Side-chain changes in a minibinder against a bacterial pyrophosphokinase

The starting design was a 64-residue helical minibinder, modelled with its first two helices and the loop between them lying against bacterial 2-amino-4-hydroxy-6-hydroxymethyldihydropteridine pyrophosphokinase, an enzyme of folate synthesis. Every structure and every effect on binding described here came from computation, not experiment.

Target sequence: MKTAFLGLGSNLGDRRGHLAEALRCLAADPAISIVGGSSVYESKPVGVLEQPDFMNMVVQVETTHPPLSLLSSCLGVEARLGRERRERWGPRNIDIDVLIYDQLLWCDDRLVLPHPRMHERSFVLTPLAEIAPDVNVNGVGALVLAARVGTEGLRRVASWGELAATAGIQ

Starting binder: SNVDYEAIIKVFFKYNSDPEYGAAFMYQLYKDHGVSYEKLVRILRELGKEEVIKLFEKLIKENQ

In silico complex, binder last:
Amino acid sequence: MKTAFLGLGSNLGDRRGHLAEALRCLAADPAISIVGGSSVYESKPVGVLEQPDFMNMVVQVETTHPPLSLLSSCLGVEARLGRERRERWGPRNIDIDVLIYDQLLWCDDRLVLPHPRMHERSFVLTPLAEIAPDVNVNGVGALVLAARVGTEGLRRVASWGELAATAGIQ
Amino acid sequence: SNVDYEAIIKVFFKYNSDPEYGAAFMYQLYKDHGVSYEKLVRILRELGKEEVIKLFEKLIKENQ
Repeated sequence: MKTAFLGLGSNLGDRRGHLAEALRCLAADPAISIVGGSSVYESKPVGVLEQPDFMNMVVQVETTHPPLSLLSSCLGVEARLGRERRERWGPRNIDIDVLIYDQLLWCDDRLVLPHPRMHERSFVLTPLAEIAPDVNVNGVGALVLAARVGTEGLRRVASWGELAATAGIQ
Repeated sequence: SNVDYEAIIKVFFKYNSDPEYGAAFMYQLYKDHGVSYEKLVRILRELGKEEVIKLFEKLIKENQ
């Protein structure tokens, strides 16, 4: 079993419902066990200023998937819940990023681990630090990175317990 | 053994410009992944990351 952290985001329609459905889909994969998750945070979108605020969270999973198989599972959940995207940064039913996979450094055309942009994203770092403050991101603990980036424009809008109950996962 | 650390470092600096974060990553590779000081500094010089080298060397000294 390997520990991985996934970033989930939604800014279209029933955002909390999309997060819960994504958790349900992930938990249905027999190679994935959801260990826990962060609160849900609301944040301002990057790029297109007139789209709805994102709801973001981070989940901790245990998996027997190798990194690229875990990526494929995440992409499959996105496709199942997704609608045809009209713009690169437009609204999304669900967005799932593989942030960290154990202590692995990975770099190919499909996947970079740790996620290459997480260090600058409060909507990743704040929820990650909530559940794993000491997890290593390229030599720096998640809580240290979260403190450097700050929390402006973030607010907590739901607990893990509320979302997990909605998703029906234990 | 089979990890292409040079490719990993180049991708890291494609997305990251903070020299303190860069130095922390170099120190992790040095300390935890066993990448030699000489290899790391050679790559950093090829990338023009002189401030990162100074901060990396400071981290080595501070943790002796």

Below, residues numbered above 100 belong to the target and all others to the binder. From helix 1, I8 lay against L105, V11 against C107 and V112, F12 against N138, and Y15 against P116 and R117. N16, in the loop, touched H119. From helix 2, Y21 met H119, V140 and L145 and hydrogen-bonded to N138, while F25 rested on L105 and N138. Q28 lay along N138 and G139, with hydrogen bonds to N136 and the G139 backbone, and H33 touched L105. Each trial was built on the best design so far, which I call the template, and compared with it.

The first trial was Y15F/F25I, and this variant was predicted to be a far worse binder than the template. No reliable bound arrangement emerged, so there were no new contacts to inspect. One change removed the hydroxyl from the ring lying on P116 and R117, and the other put a smaller, branched side chain in place of the ring on L105 and N138. This trial alone could not apportion the loss.

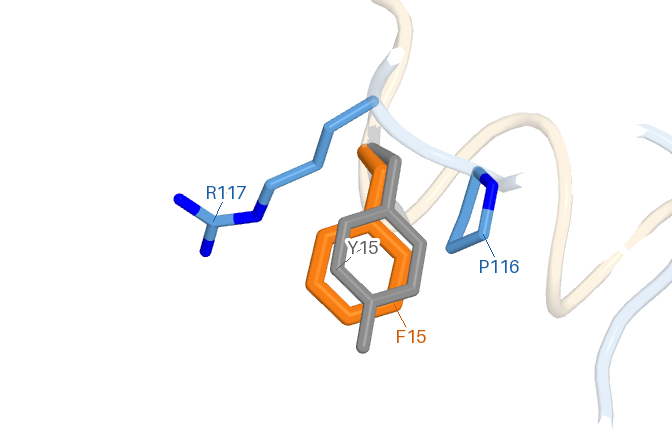
Y15F near target P116 and R117, with the variant laid onto the earlier design's pose; in close-ups the old side chain is gray, the new one orange and the target's residues blue. Throughout, dashed lines are the polar contacts of just the one model drawn; the text follows the consensus of the predictions, so the two can differ.

Under A7K/Q28N, predicted binding improved. A7 had only grazed C107, whereas the longer lysine settled against it. The shorter N28 stayed on N138 and G139 but lost both of the glutamine's hydrogen bonds. The new packing at position 7 may have outweighed that loss, though neither change was tested alone. The pair was carried forward.

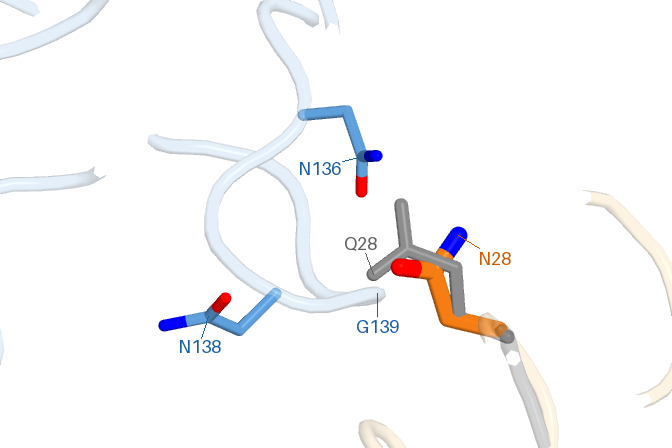
Q28N with target N136, N138 and G139.

With N28E, the modelled complex was likely tighter than with the template. Glutamate kept the contacts with N138 and G139 and restored the hydrogen bonds to N136 and the G139 backbone. It has the reach of the original glutamine, and its carboxylate accepts hydrogen bonds well, which plausibly explained the gain over asparagine. E28 joined K7 in the template.

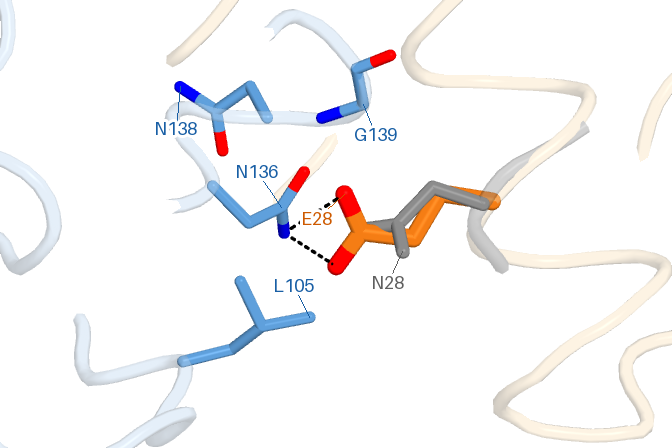
N28E with target L105, N136, N138 and G139.

When E28R was introduced, the predicted complex was much weaker. Arginine still lay along N138 and G139, but it exchanged the glutamate's hydrogen bonds for one to the backbone of Q103. A long, positive hydrogen-bond donor was probably a poor match for groups that had been served by an acceptor, and the new bond evidently did not compensate.

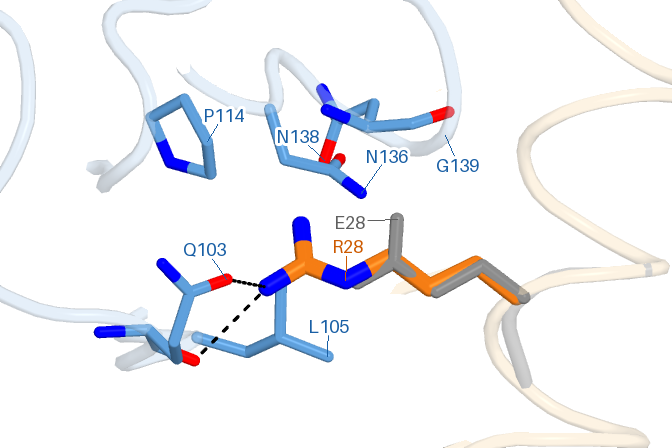
E28R with target Q103, L105, P114, N136, N138 and G139.

The model estimated that E28W left binding about unchanged. Tryptophan gave up the glutamate's hydrogen bonds and spread over L105, N136, N138 and G139. Elsewhere, D18 gained a salt bridge with R148, while F25 lost its contact with L105 and a backbone hydrogen bond it had been making to N138. Broad packing could apparently stand in for polar contacts here, but with no net gain the template kept E28.

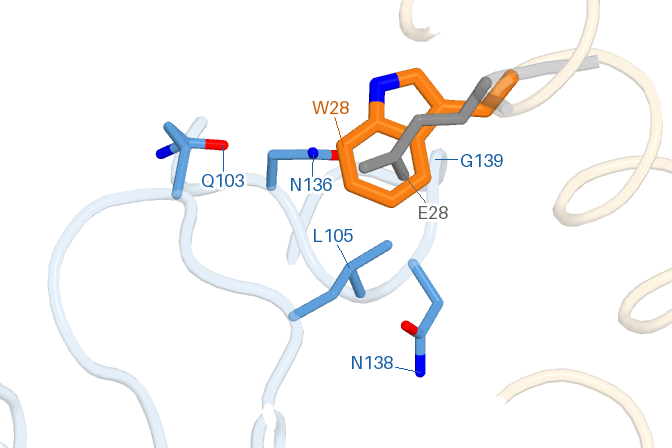
E28W with target Q103, L105, N136, N138 and G139.

With K7W on the binder, predicted affinity fell far below the template's. The lysine had rested on C107, but the tryptophan variant could not be placed on the target with confidence. A rigid double ring may have been too bulky where a slim, flexible chain had fitted, although there were no trustworthy contacts to confirm that.

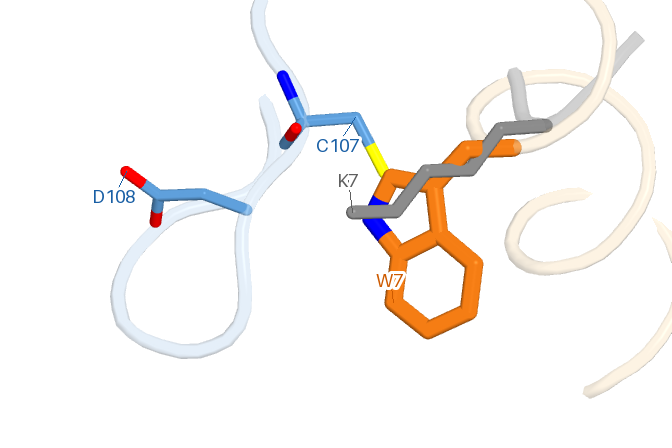
K7W with target C107 and D108.

The I8M variant was predicted to be about as good a binder as the template. By this stage I8 only brushed L105 and C107, and methionine made fuller contact with both and also reached W106. A flexible hydrophobic chain seemed to fit, but the extra contact brought no clear benefit, and I8 stayed.

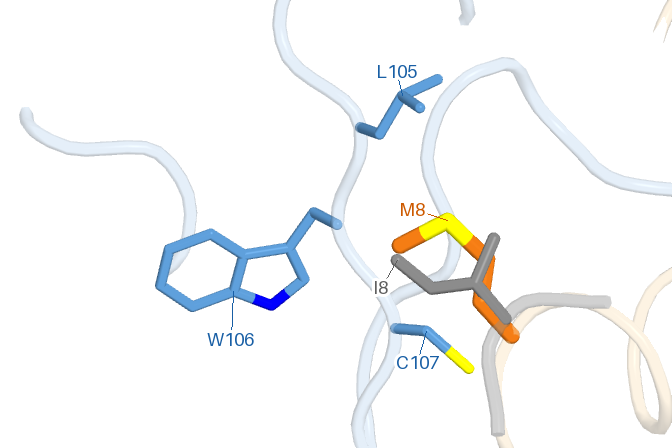
I8M with target L105, W106 and C107.

Under Y21R/A24M, computed binding was impaired. Y21 had touched H119, V137, N138, V140 and L145 and hydrogen-bonded to N138. Arginine retained only H119 and brought its positive charge close to R148. M24 leaned on V140, which the alanine had only skimmed. Y15 and N16 gained hydrogen bonds to H119, while F25 lost its backbone bond to N138. Losing the ring and adding charge repulsion seemed the likeliest cause, but the methionine's share could not be separated.

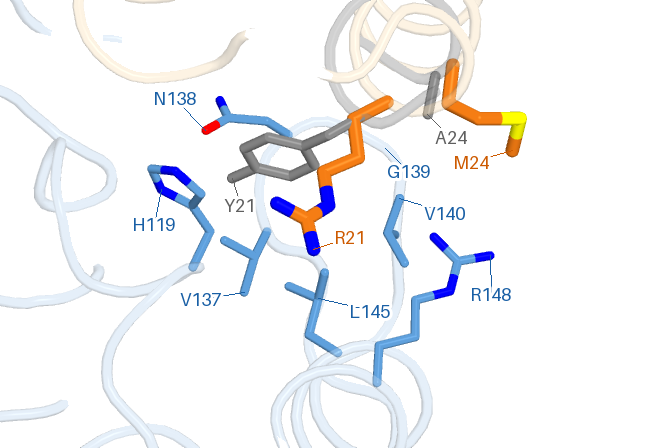
Y21R/A24M with target H119, V137, N138, G139, V140, L145 and R148.

The modelled complex bearing R45K was likely no different from the template's. Position 45 sat in helix 3, and neither arginine nor lysine made lasting contact with the target. That was unsurprising for a swap that conserved charge away from the interface, and the template was left alone.

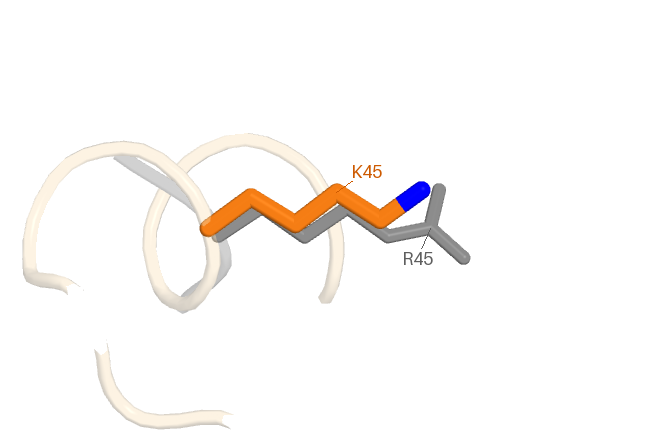
R45K, with no target residue close enough to be drawn.

When F12Y/E28D was introduced, the complex was predicted to be about as tight as before. Y12 lay on N138 as the phenylalanine had. The shorter D28 kept the hydrogen bond to N136 and still touched G139, but lost N138 and the bond to the G139 backbone. Y21 also let go of H119 and N138, while the Y15 backbone and N16 engaged H119 and D18 paired with R148. These gains and losses may have cancelled, and neither change was kept.

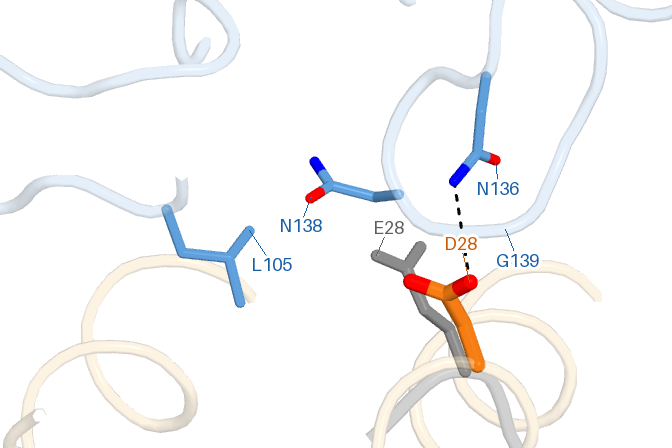
E28D with target L105, N136, N138 and G139.

The model estimated that F25Y greatly diminished binding. Tyrosine stayed on N138 but lost both the packing against L105 and the backbone hydrogen bond to N138, with N16 picking up some contact with H119. The only addition was a hydroxyl, so I inferred that this spot needed a closely fitting nonpolar ring. That also made F25I a plausible cause of the loss in the first trial.

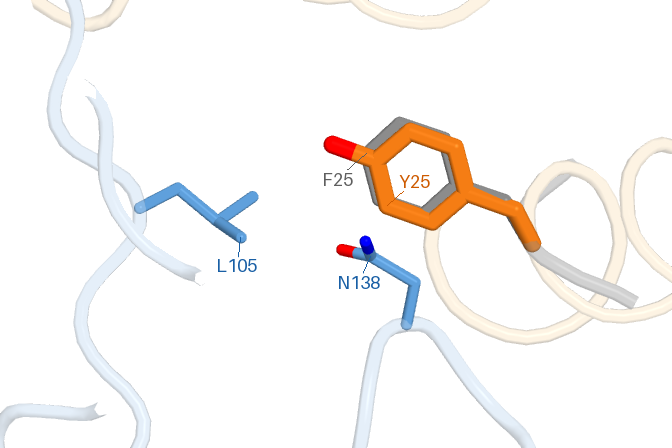
F25Y with target L105 and N138.

With Y15F/E28M, predicted affinity roughly matched the template's. F15 lay on P116 and R117 just as tyrosine had, suggesting that the hydroxyl was dispensable. M28 lost the glutamate's hydrogen bonds but stayed along N138 and G139 and reached L105. As with tryptophan, added nonpolar contact may have offset the missing bonds. The template kept Y15 and E28.

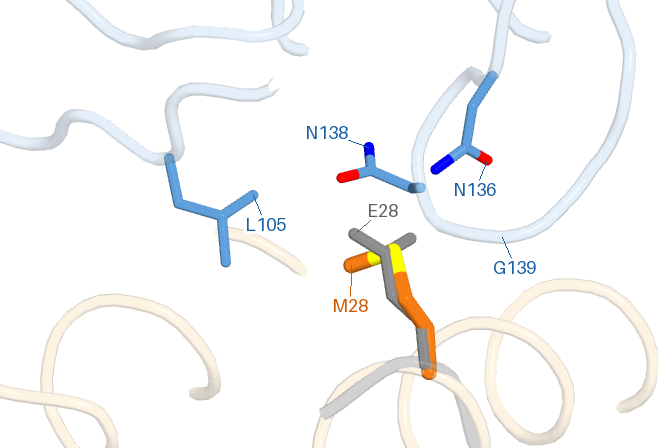
E28M with target L105, N136, N138 and G139.

The I8W variant was predicted to be a far worse binder than the template. Where isoleucine had made only light contact, tryptophan pressed on L105, C107, V112 and L113, and D18 gained the salt bridge with R148. Those added contacts did not explain the drop. Since methionine had been tolerated, one possibility was that the large, rigid ring crowded the way helix 1 sat on the target.

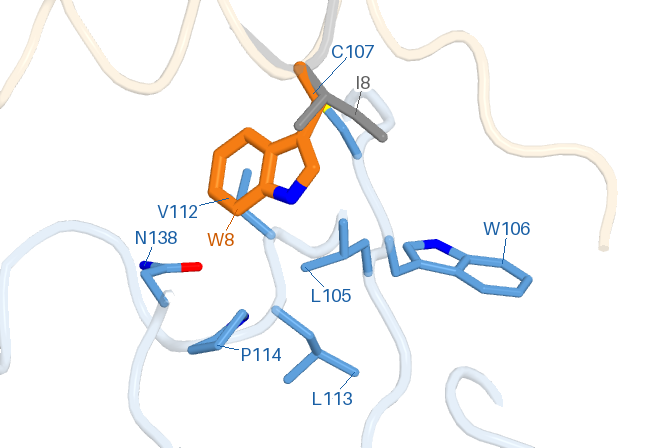
I8W with target L105, W106, C107, V112, L113, P114 and N138.

Under N16S, predicted binding improved. The loop asparagine had been only just in reach of H119, whereas serine nestled against it, and the neighbouring Y15 gained a backbone hydrogen bond to the same histidine. The smaller side chain probably let the loop sit closer. That bond had also appeared in variants that brought no gain, so it was unlikely to be the whole explanation. S16 was carried forward alongside K7 and E28.

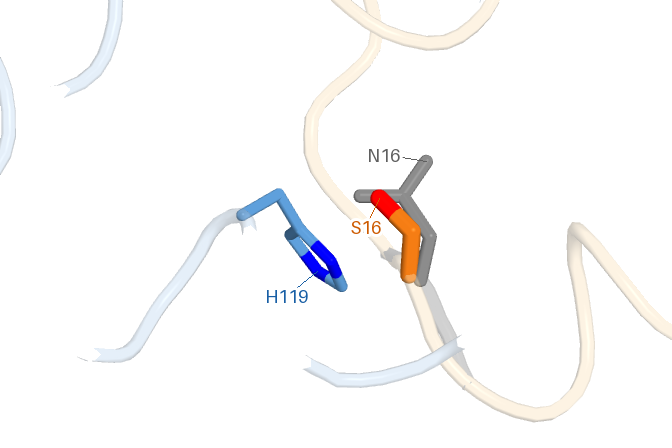
N16S with target H119.

With Y21H, the modelled complex was likely no different from the template's. Histidine kept the contacts with H119, N138, V140 and L145 and hydrogen-bonded to the backbone of V137 and N138. Small shifts followed elsewhere: I8 gained contact with L105 and C107, and F12 with H119, while V11 left C107, E28 left N138, and the Y15 backbone bond disappeared. A smaller ring able to hydrogen-bond apparently did the same job, and Y21 remained.

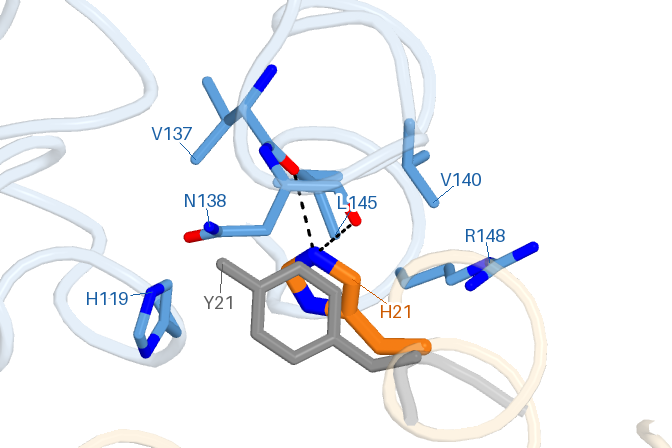
Y21H with target H119, V137, N138, V140, L145 and R148.

When Y15R was introduced, the predicted complex was much weaker. Arginine kept the contact with P116 and the backbone bond to H119, but it no longer lay against R117 and instead put a second positive charge beside it. An aromatic face suits both a proline ring and an arginine side chain, so replacing it with a like charge probably cost twice, in packing and in repulsion.

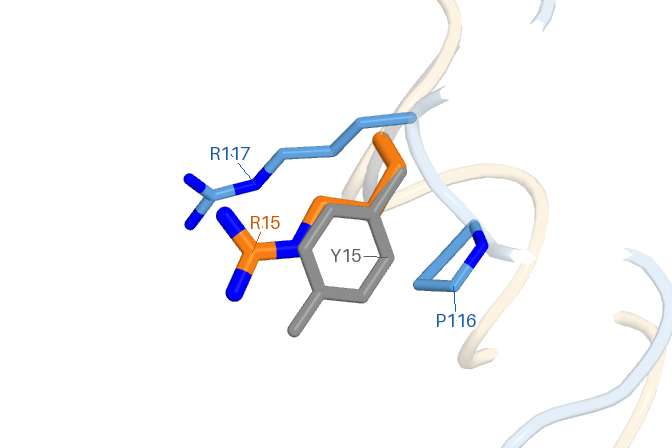
Y15R with target P116 and R117.

The model estimated that Y15M diminished binding. Methionine still touched P116 and R117, but the backbone hydrogen bond to H119 was lost. The penalty was smaller than with arginine, consistent with there being no charge conflict. Since phenylalanine had been tolerated in one pairing, the flat ring seemed to offer something that a flexible hydrophobic chain could not.

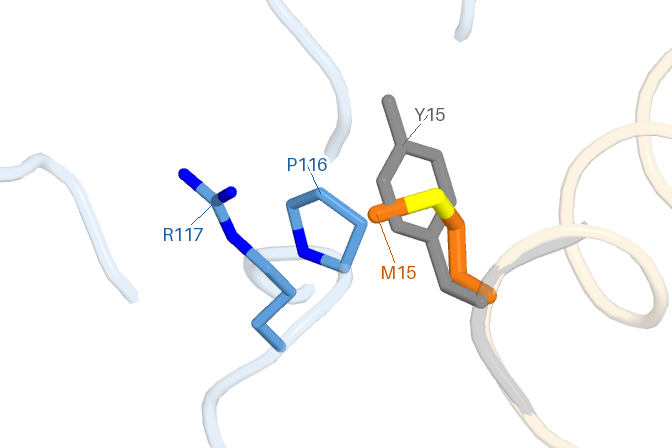
Y15M with target P116 and R117.

With E28I on the binder, predicted affinity dropped far below the template's. Isoleucine remained on N138 and G139 but made neither of the glutamate's hydrogen bonds. Unlike methionine and tryptophan, it also did not reach L105. It apparently lost the polar contacts with nothing in exchange, and its branching close to the backbone may have suited the helix poorly.

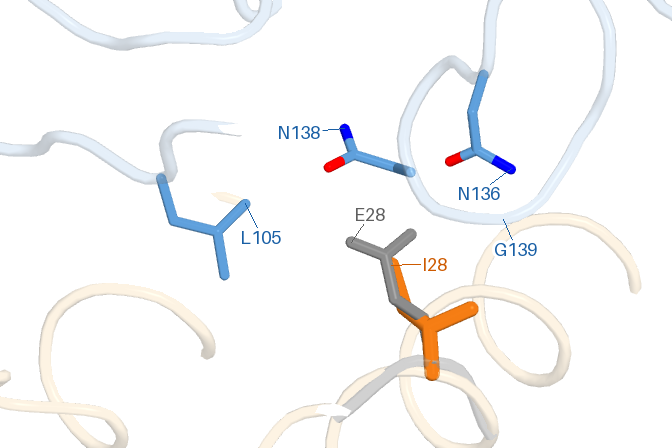
E28I with target L105, N136, N138 and G139.

The Y15M/F25L variant was predicted to be a far worse binder than the template, and no dependable bound structure was found. The changes removed the ring on P116 and R117 together with the ring on L105 and N138. Y15M alone had cost less and still allowed a defined complex, so F25L probably added to the damage, though it was never tried by itself.

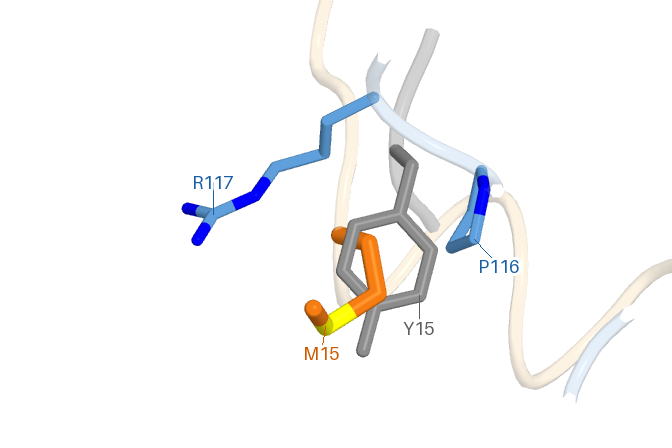
Y15M with target P116 and R117.

The best design overall was the template reached with N16S. It carried A7K/N16S/Q28E relative to the start and was predicted to bind far better, with a confidently modelled interface that also included the salt bridge from D18 to R148.

Final binder: SNVDYEKIIKVFFKYSSDPEYGAAFMYELYKDHGVSYEKLVRILRELGKEEVIKLFEKLIKENQ

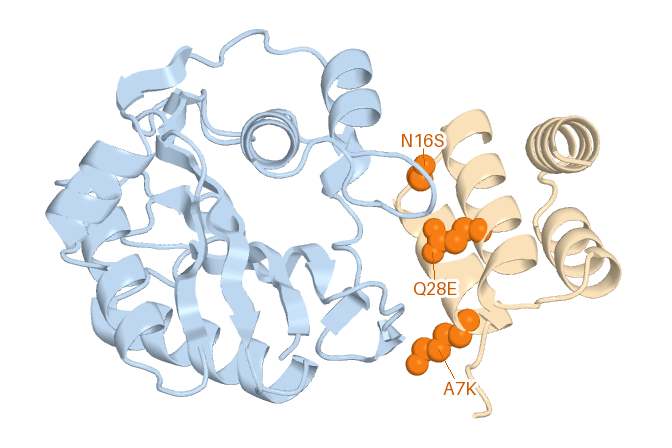
The whole final complex, with the target pale blue, the binder pale orange and the side chains that differ from the start shown as orange spheres.

For this target, the predictions favored an interface built on three binder rings. Position 25 needed phenylalanine against L105 and N138, since every variant that replaced it fared far worse, even with tyrosine. Position 15 preferred an aromatic ring over P116 and R117, with the hydroxyl apparently optional. Position 21 suited tyrosine or histidine, which could pack among H119, V140 and L145 while hydrogen-bonding at N138. V11, F12 and H33 supplied further packing, though they were probed little or not at all.

Around those rings, the predictions favored a small serine at 16 beside H119 and a slim lysine at 7 on C107, the latter supported only as part of a pair. Isoleucine or methionine served at 8. At 28, glutamate hydrogen-bonding to N136 and the G139 backbone was the side chain retained, although ones that reached L105 did about as well. The things to avoid were tryptophan at 7 or 8, arginine or isoleucine at 28, and positive charge facing the target's arginines, clearly at 15 near R117 and probably at 21 near R148.